The target is a LURP-one-related family protein from a Methanomassiliicoccales archaeon: MSGELGCIDVPSLRWEQPKWTQRLHRLVCGETVYATMEWPQAFRSTAVSNSREGRYTFKRGGFLHPFITVRRQEFEMEIAKLSLDWKGSGELLFTNAQRFTFARDGLVRFDYQVTDHRGALLFSLKKEMSAIKHSGEVHITPAGLDHRDIALLVTIAWYLAVMVTEDAAAASSASVASG

The starting binder is a three-helix, 76-residue miniprotein: GDEELRKLAVDFAKSMTHLRRLIFFFASQLDDDDEELIKFLDKLFDLMKEVAKEAEEVVGDNEEILKAMDEVYENS

Predicted starting complex, target first:
Amino acid sequence: MSGELGCIDVPSLRWEQPKWTQRLHRLVCGETVYATMEWPQAFRSTAVSNSREGRYTFKRGGFLHPFITVRRQEFEMEIAKLSLDWKGSGELLFTNAQRFTFARDGLVRFDYQVTDHRGALLFSLKKEMSAIKHSGEVHITPAGLDHRDIALLVTIAWYLAVMVTEDAAAASSASVASG
Amino acid sequence: GDEELRKLAVDFAKSMTHLRRLIFFFASQLDDDDEELIKFLDKLFDLMKEVAKEAEEVVGDNEEILKAMDEVYENS
Repeated sequence: MSGELGCIDVPSLRWEQPKWTQRLHRLVCGETVYATMEWPQAFRSTAVSNSREGRYTFKRGGFLHPFITVRRQEFEMEIAKLSLDWKGSGELLFTNAQRFTFARDGLVRFDYQVTDHRGALLFSLKKEMSAIKHSGEVHITPAGLDHRDIALLVTIAWYLAVMVTEDAAAASSASVASG
Repeated sequence: GDEELRKLAVDFAKSMTHLRRLIFFFASQLDDDDEELIKFLDKLFDLMKEVAKEAEEVVGDNEEILKAMDEVYENS
């Protein structure tokens, strides 16, 4: 359905995966879709996000120094890089020197808090633990609602939480037949 | 020679990637009040980081081997 995407102007949104057989996720509130994320290749980490702020490509890399790159899809020019520790937390740095902290809330859950360089909370993400049908709740603060890059930041946090969730699930896949 | 080091480095990256995923899985199965186990897994991440640093020092400036290690993680 439609490429009609809302501008994020509400404080509570939900990530959902409508069909478990499709790697297509939507950020929604009621009937409004604010962003989407999809993986063009089923066995690769590269994802494409779409929102009113544009289309971006996310890809993870690095072994000793894990990271997620953020590129504008049209130009494939890197505009930001999230540098990660091995526990799944990190710092996002834009090429224009803006920075944000993506902090994982403990090791048990896949929850994140995202703060700006002054420590102001922009939003939190509470991800459900399932890697079969991904879902999560996003709670955006007034500071987050005023931020021009809020949709991009929320999609980056979602990509990170999904990747960590799928890494955990991959470790258990020896008991599940897959093709 | 350099080919043996490359193979060892790639095998190490594969093993560490799998171990990191196992730790994520085990942590996700715990309760928030399993404090001793959570603390143990946190320490295990710290130890893995130190072992990875030692591996980086052994590989040194060999950019071809470092790239091969990165590709294991990027492709997994």

The site spans target loops carrying Phe63, Leu64, Trp86, Lys87 and Leu107 to Phe110, neighbouring strands, and a helix carrying Asp167 to Ser172. All structures and binding outcomes here come from computation, not measurement.

Each mutant substitutes binder residues in the parent, the best design so far, and is compared with it.

## Mutant 1

Phe25 to Gln with Ala27 to Ile is predicted to destabilize the complex. In the parent's first helix, Phe25 lies against target Ala168 and Ser172, and Ala27 meets target Leu107. The mutant has no reliable pose, so lost aromatic packing cannot be separated from added branching.

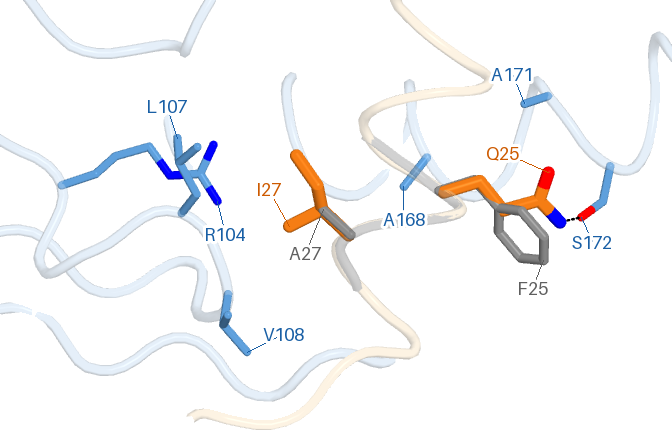
Phe25 to Gln and Ala27 to Ile near target Leu107, Ala168 and Ser172, with old side chains gray, new ones orange and target residues blue. Only one of the repeated predictions is pictured each time, with dashes for its possible hydrogen bonds; a bond that most other predictions lack is treated as absent in the text.

## Mutant 2

With Ala13 to Lys, predicted affinity falls. Ala13, in helix 1, sits against target Phe63. The mutant cannot be placed confidently, but a long, charged side chain probably fits poorly in this close hydrophobic contact.

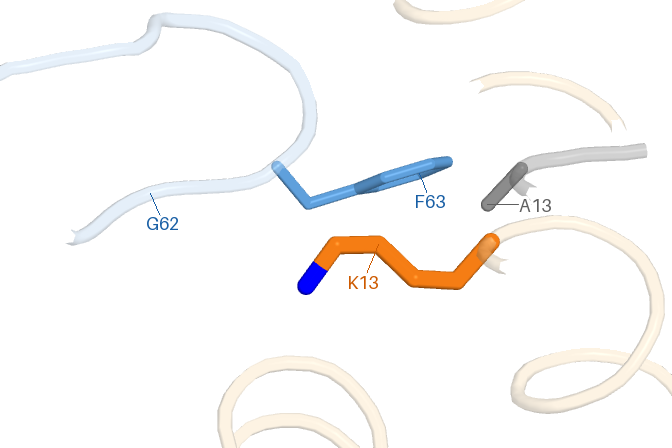
Ala13 to Lys beside target Gly62 and Phe63.

## Mutant 3

Combining Leu30 to Pro, Phe45 to Tyr and Glu74 to Asp is expected to give a weaker binder. In the parent, loop residue Leu30 grazes target Val108, Phe45 in helix 2 contacts target Trp86, Lys87 and Leu107, and Glu74 in helix 3 meets target Gly61. The new pose is uncertain, and no single substitution can be blamed.

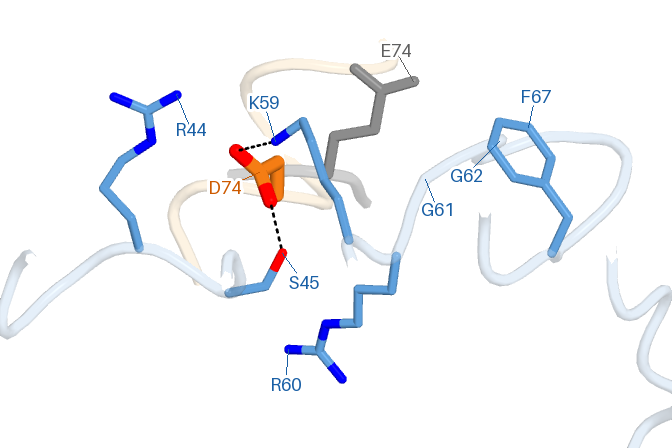
Glu74 to Asp near target Lys59, Arg60 and Gly61.

## Mutant 4

Glu74 to Tyr alone is predicted to destabilize the complex. A bulky ring may be hard to accommodate where the glutamate rests on target Gly61, though no dependable pose confirms this.

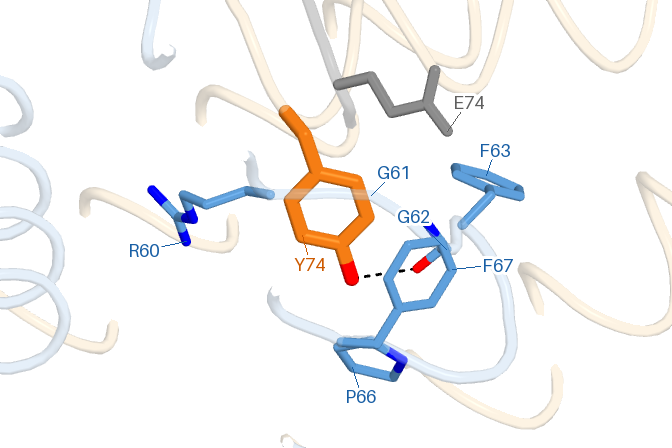
Tyr replacing Glu74 near target Arg60, Gly61 and Phe63.

## Mutant 5

Predicted affinity rises sharply with Phe24 to Leu. In helix 1, Phe24 contacts target Lys87, Arg104, Val164 and Ala168, whereas leucine keeps only the nonpolar Val164 and Ala168. The smaller side chain may let the helix seat better without crowding the basic residues. This mutant becomes the parent.

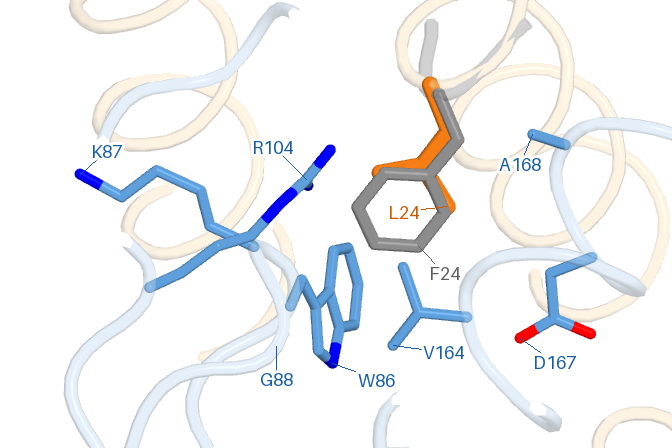
Phe24 to Leu among target Lys87, Arg104, Val164 and Ala168.

## Mutant 6

Phe25 to Tyr leaves predicted affinity about level. Both rings cover target Ala168 and Ser172, and the added hydroxyl appears to contribute little. The parent is retained.

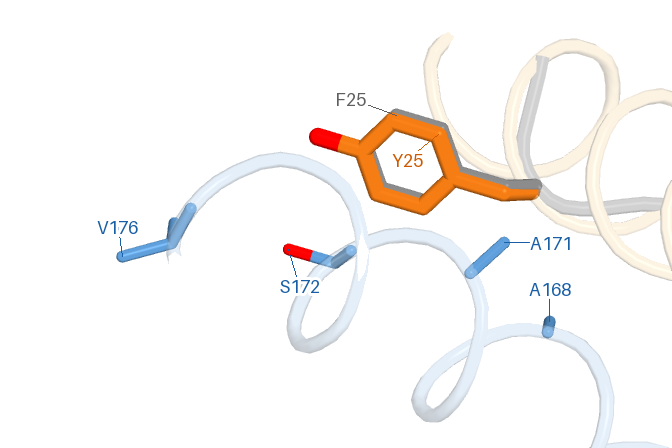
Phe25 to Tyr beside target Ala168, Ala171 and Ser172.

## Mutant 7

Asp42 to Glu is expected to bind about as well as the parent and is not adopted. This helix 2 position trades a salt bridge to target Lys87 for packing against target Leu107. Either the changes offset each other or the bridge matters little.

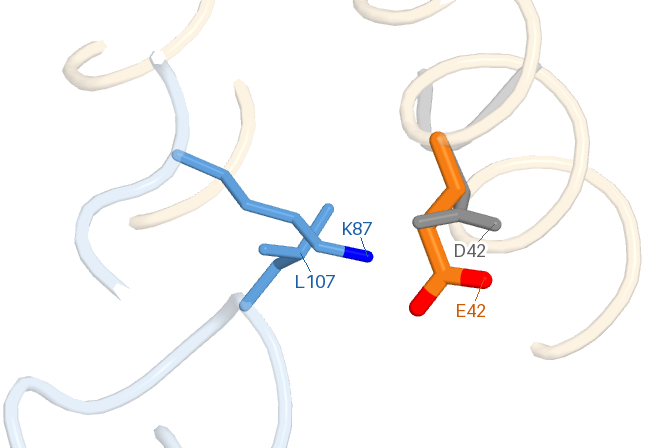
Asp42 to Glu near target Lys87 and Leu107.

## Mutant 8

Phe12 to His, Asp31 to Leu and Asp32 to Leu together are predicted to destabilize the complex severely, and no credible pose emerges. In the parent, Phe12 in helix 1 contacts target Phe63, while in the following loop Asp31 brushes target Val108 and Asp32 forms a salt bridge with target Arg109. Either the more polar ring or the lost charges could be responsible.

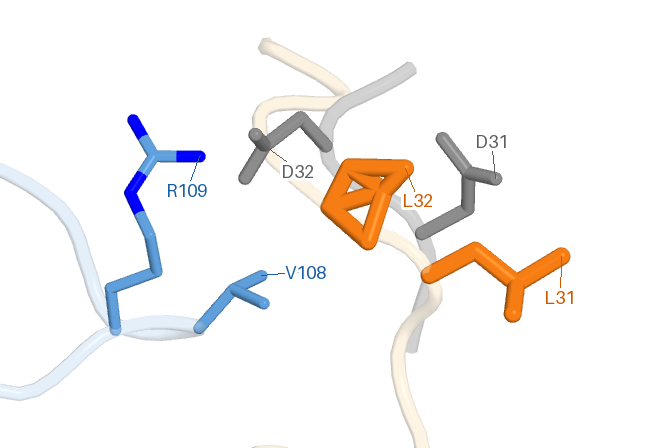
Asp31 to Leu and Asp32 to Leu near target Val108 and Arg109, overlaid on the parent's pose.

## Mutant 9

Ala27 to Met with Glu74 to Ser barely alters predicted affinity, so the parent stands. Met27 keeps the contact with target Leu107, and Ser74 only skims target Ser45, Arg60 and Gly61. Elsewhere, binder Asp32 loses its bridge to target Arg109 and binder Phe45 leaves target Leu107, suggesting that neither contact is indispensable.

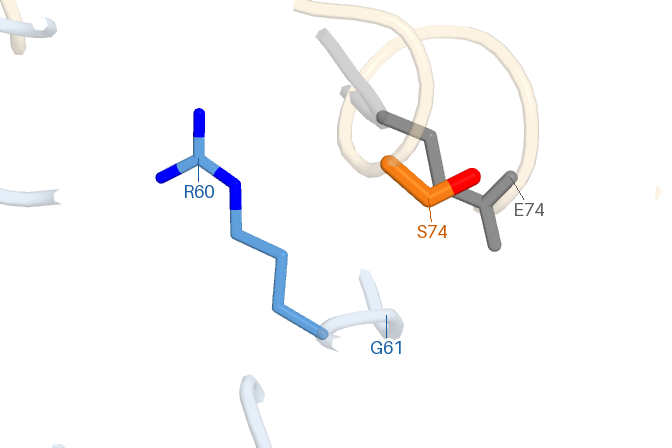
Glu74 to Ser beside target Arg60 and Gly61.

## Mutant 10

The mutant carrying Ile38 to Trp and Ser76 to Glu is expected to be a much weaker binder. Ile38, in helix 2, rests on target Val108, while the terminal Ser76 has no stable contact in this parent. Tryptophan may be too large, but the pose is unresolved and the added charge may also matter.

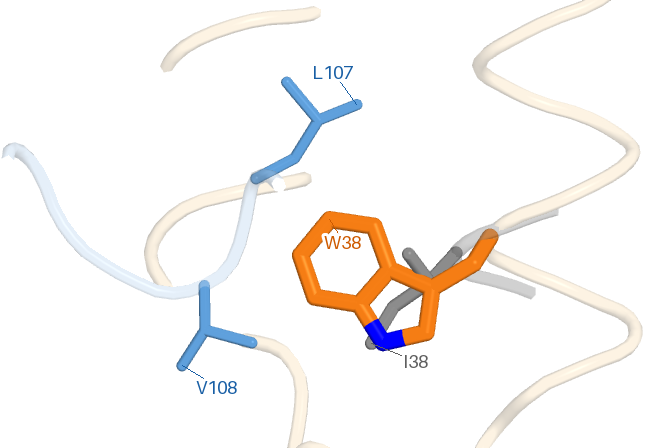
Ile38 to Trp near target Leu107 and Val108.

## Mutant 11

Met48 to Asn lowers predicted affinity. Both side chains reach target Trp86 from helix 2, but a short, polar amide probably covers the indole ring less well than flexible, nonpolar methionine.

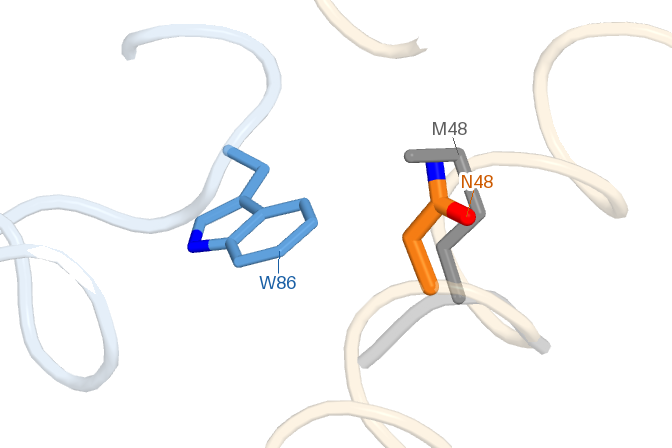
Met48 to Asn against target Trp86.

## Mutant 12

His18 to Ala with Ala52 to Val is predicted to stabilize the complex. In helix 2, Ala52 touches only target Trp86, while valine also reaches target Phe63 and Leu64. Position 18, in helix 1, makes no lasting contact before or after. Fuller hydrophobic packing is the likelier cause, although the valine is not tested alone. Both substitutions are carried forward.

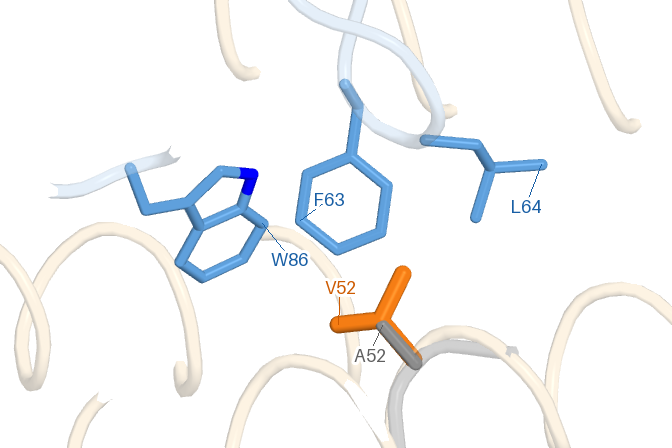
Ala52 to Val among target Phe63, Leu64 and Trp86.

## Mutant 13

With Lys49 to Gln, predicted affinity falls steeply. Lys49, in helix 2, has no persistent target contact and the mutant lacks a trustworthy pose, so the contacts do not explain the result.

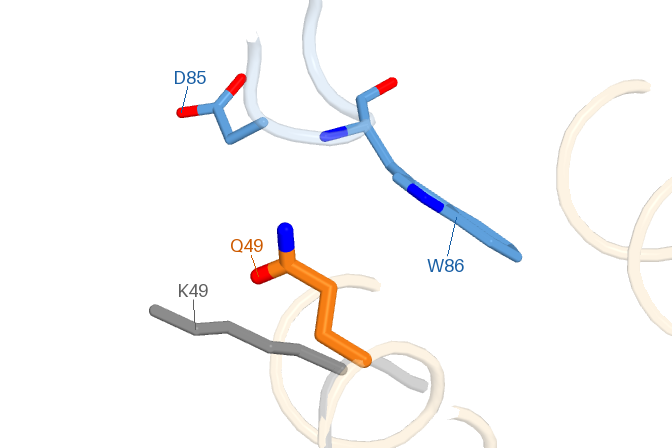
Lys49 to Gln near target Asp85 and Trp86, overlaid on the parent's pose.

## Mutant 14

Leu24 to Ile with Phe25 to Ser is expected to be a weaker binder. Ile24 keeps target Val164 and Ala168 and adds Phe110. Ser25 hydrogen-bonds to target Ser172 and the Ala168 backbone, but gives up the ring's packing on Ala171 and Ser172. These bonds may not repay the lost nonpolar surface, though the isoleucine could also contribute.

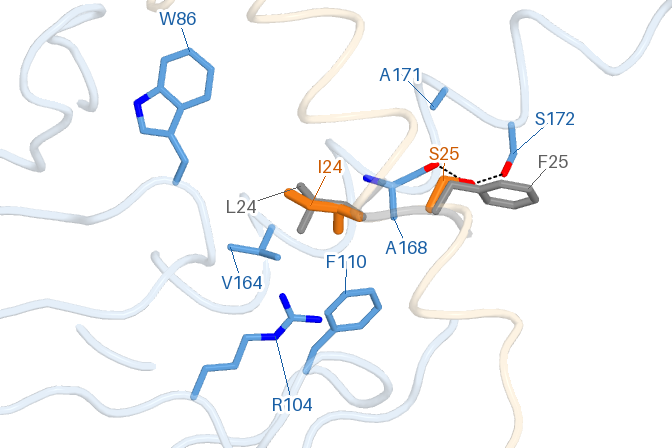
Leu24 to Ile and Phe25 to Ser near target Phe110, Val164, Ala168 and Ser172.

## Mutant 15

Leu24 to Met with Phe25 to Asn is predicted to destabilize the complex. Met24 adds target Asp167 to the leucine's contacts. Asn25 hydrogen-bonds to the target Ala168 backbone and still touches Ala171, but loses Ser172. This alanine-rich surface seems to prefer a ring at binder position 25, although every non-aromatic replacement there comes with a second substitution.

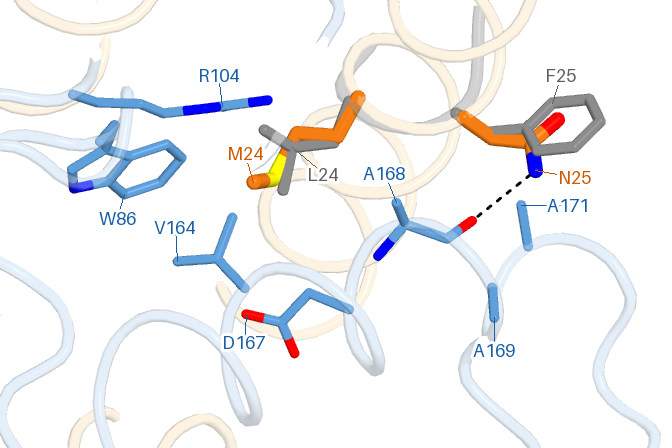
Leu24 to Met and Phe25 to Asn near target Val164, Asp167, Ala168 and Ala171.

## Mutant 16

Predicted affinity rises when Asp42 to Ser, Phe45 to Leu and Lys49 to Gln are combined in helix 2. Ser42 replaces the salt bridge to target Lys87 with a hydrogen bond, and binder Asp46 now bridges to that lysine. Leu45 keeps target Lys87 and Leu107 but releases Trp86. Gln49 lies against target Asp85 and Trp86 and hydrogen-bonds to the Trp86 backbone.

Elsewhere, binder Leu66 and Met69 gain target Leu64, while binder Phe12, Arg21 and Leu24 lose target Phe63, Ala170 and Val164, respectively. Since Gln49 alone is strongly unfavourable in the predictions, its effect depends on its neighbours; perhaps the smaller Leu45 makes room for it. All three substitutions are kept.

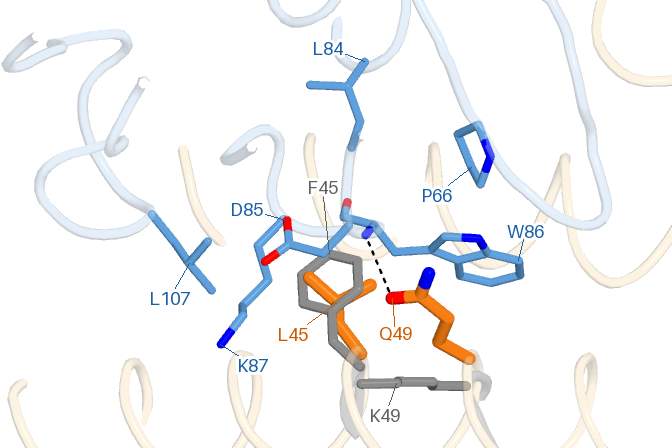
Phe45 to Leu and Lys49 to Gln near target Asp85, Trp86, Lys87 and Leu107.

## Final design

Mutant 16 is the best design overall: GDEELRKLAVDFAKSMTALRRLILFFASQLDDDDEELIKFLSKLLDLMQEVVKEAEEVVGDNEEILKAMDEVYENS

It differs from the start by Ala18, Leu24, Ser42, Leu45, Gln49 and Val52. Its interface is modelled with confidence, and it is expected to be a much stronger binder.

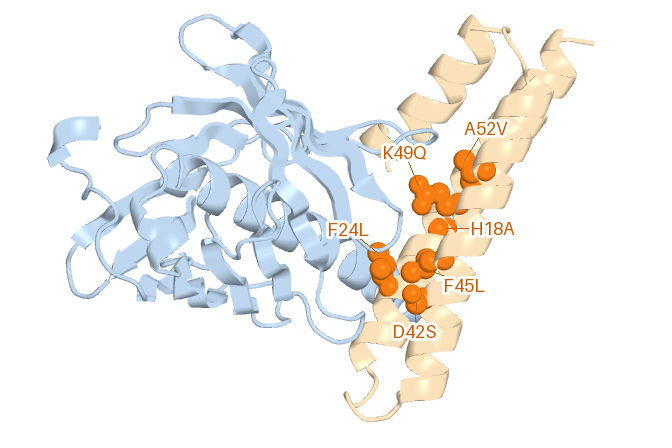
The final complex, with the target pale blue, the binder pale orange and the substituted side chains as orange spheres.

## What the predictions favor

The predictions favor closely fitted nonpolar side chains around target Phe63, Leu64 and Trp86, supplied by binder Ala13, Met16, Met48, Val52 and Met69. Against the target helix, they favor leucine over phenylalanine at binder position 24 and an aromatic ring at 25. Binder Ala27, Ile38 and Leu45 cover target Leu107 and Val108.

Polar contacts complete the modelled interface. Binder Arg20 and Arg21 pair with target Asp167, binder Ser42 and Asp46 engage target Lys87, and binder Gln49 bonds to the target Trp86 backbone. That glutamine is favored only in the company of Ser42 and Leu45.

Substitutions to avoid in the binder are lysine at 13, asparagine at 48, tyrosine at 74 and glutamine at 49 on its own. Non-aromatic polar residues at 25 and tryptophan at 38 also look unfavourable, although that evidence comes only from combined substitutions.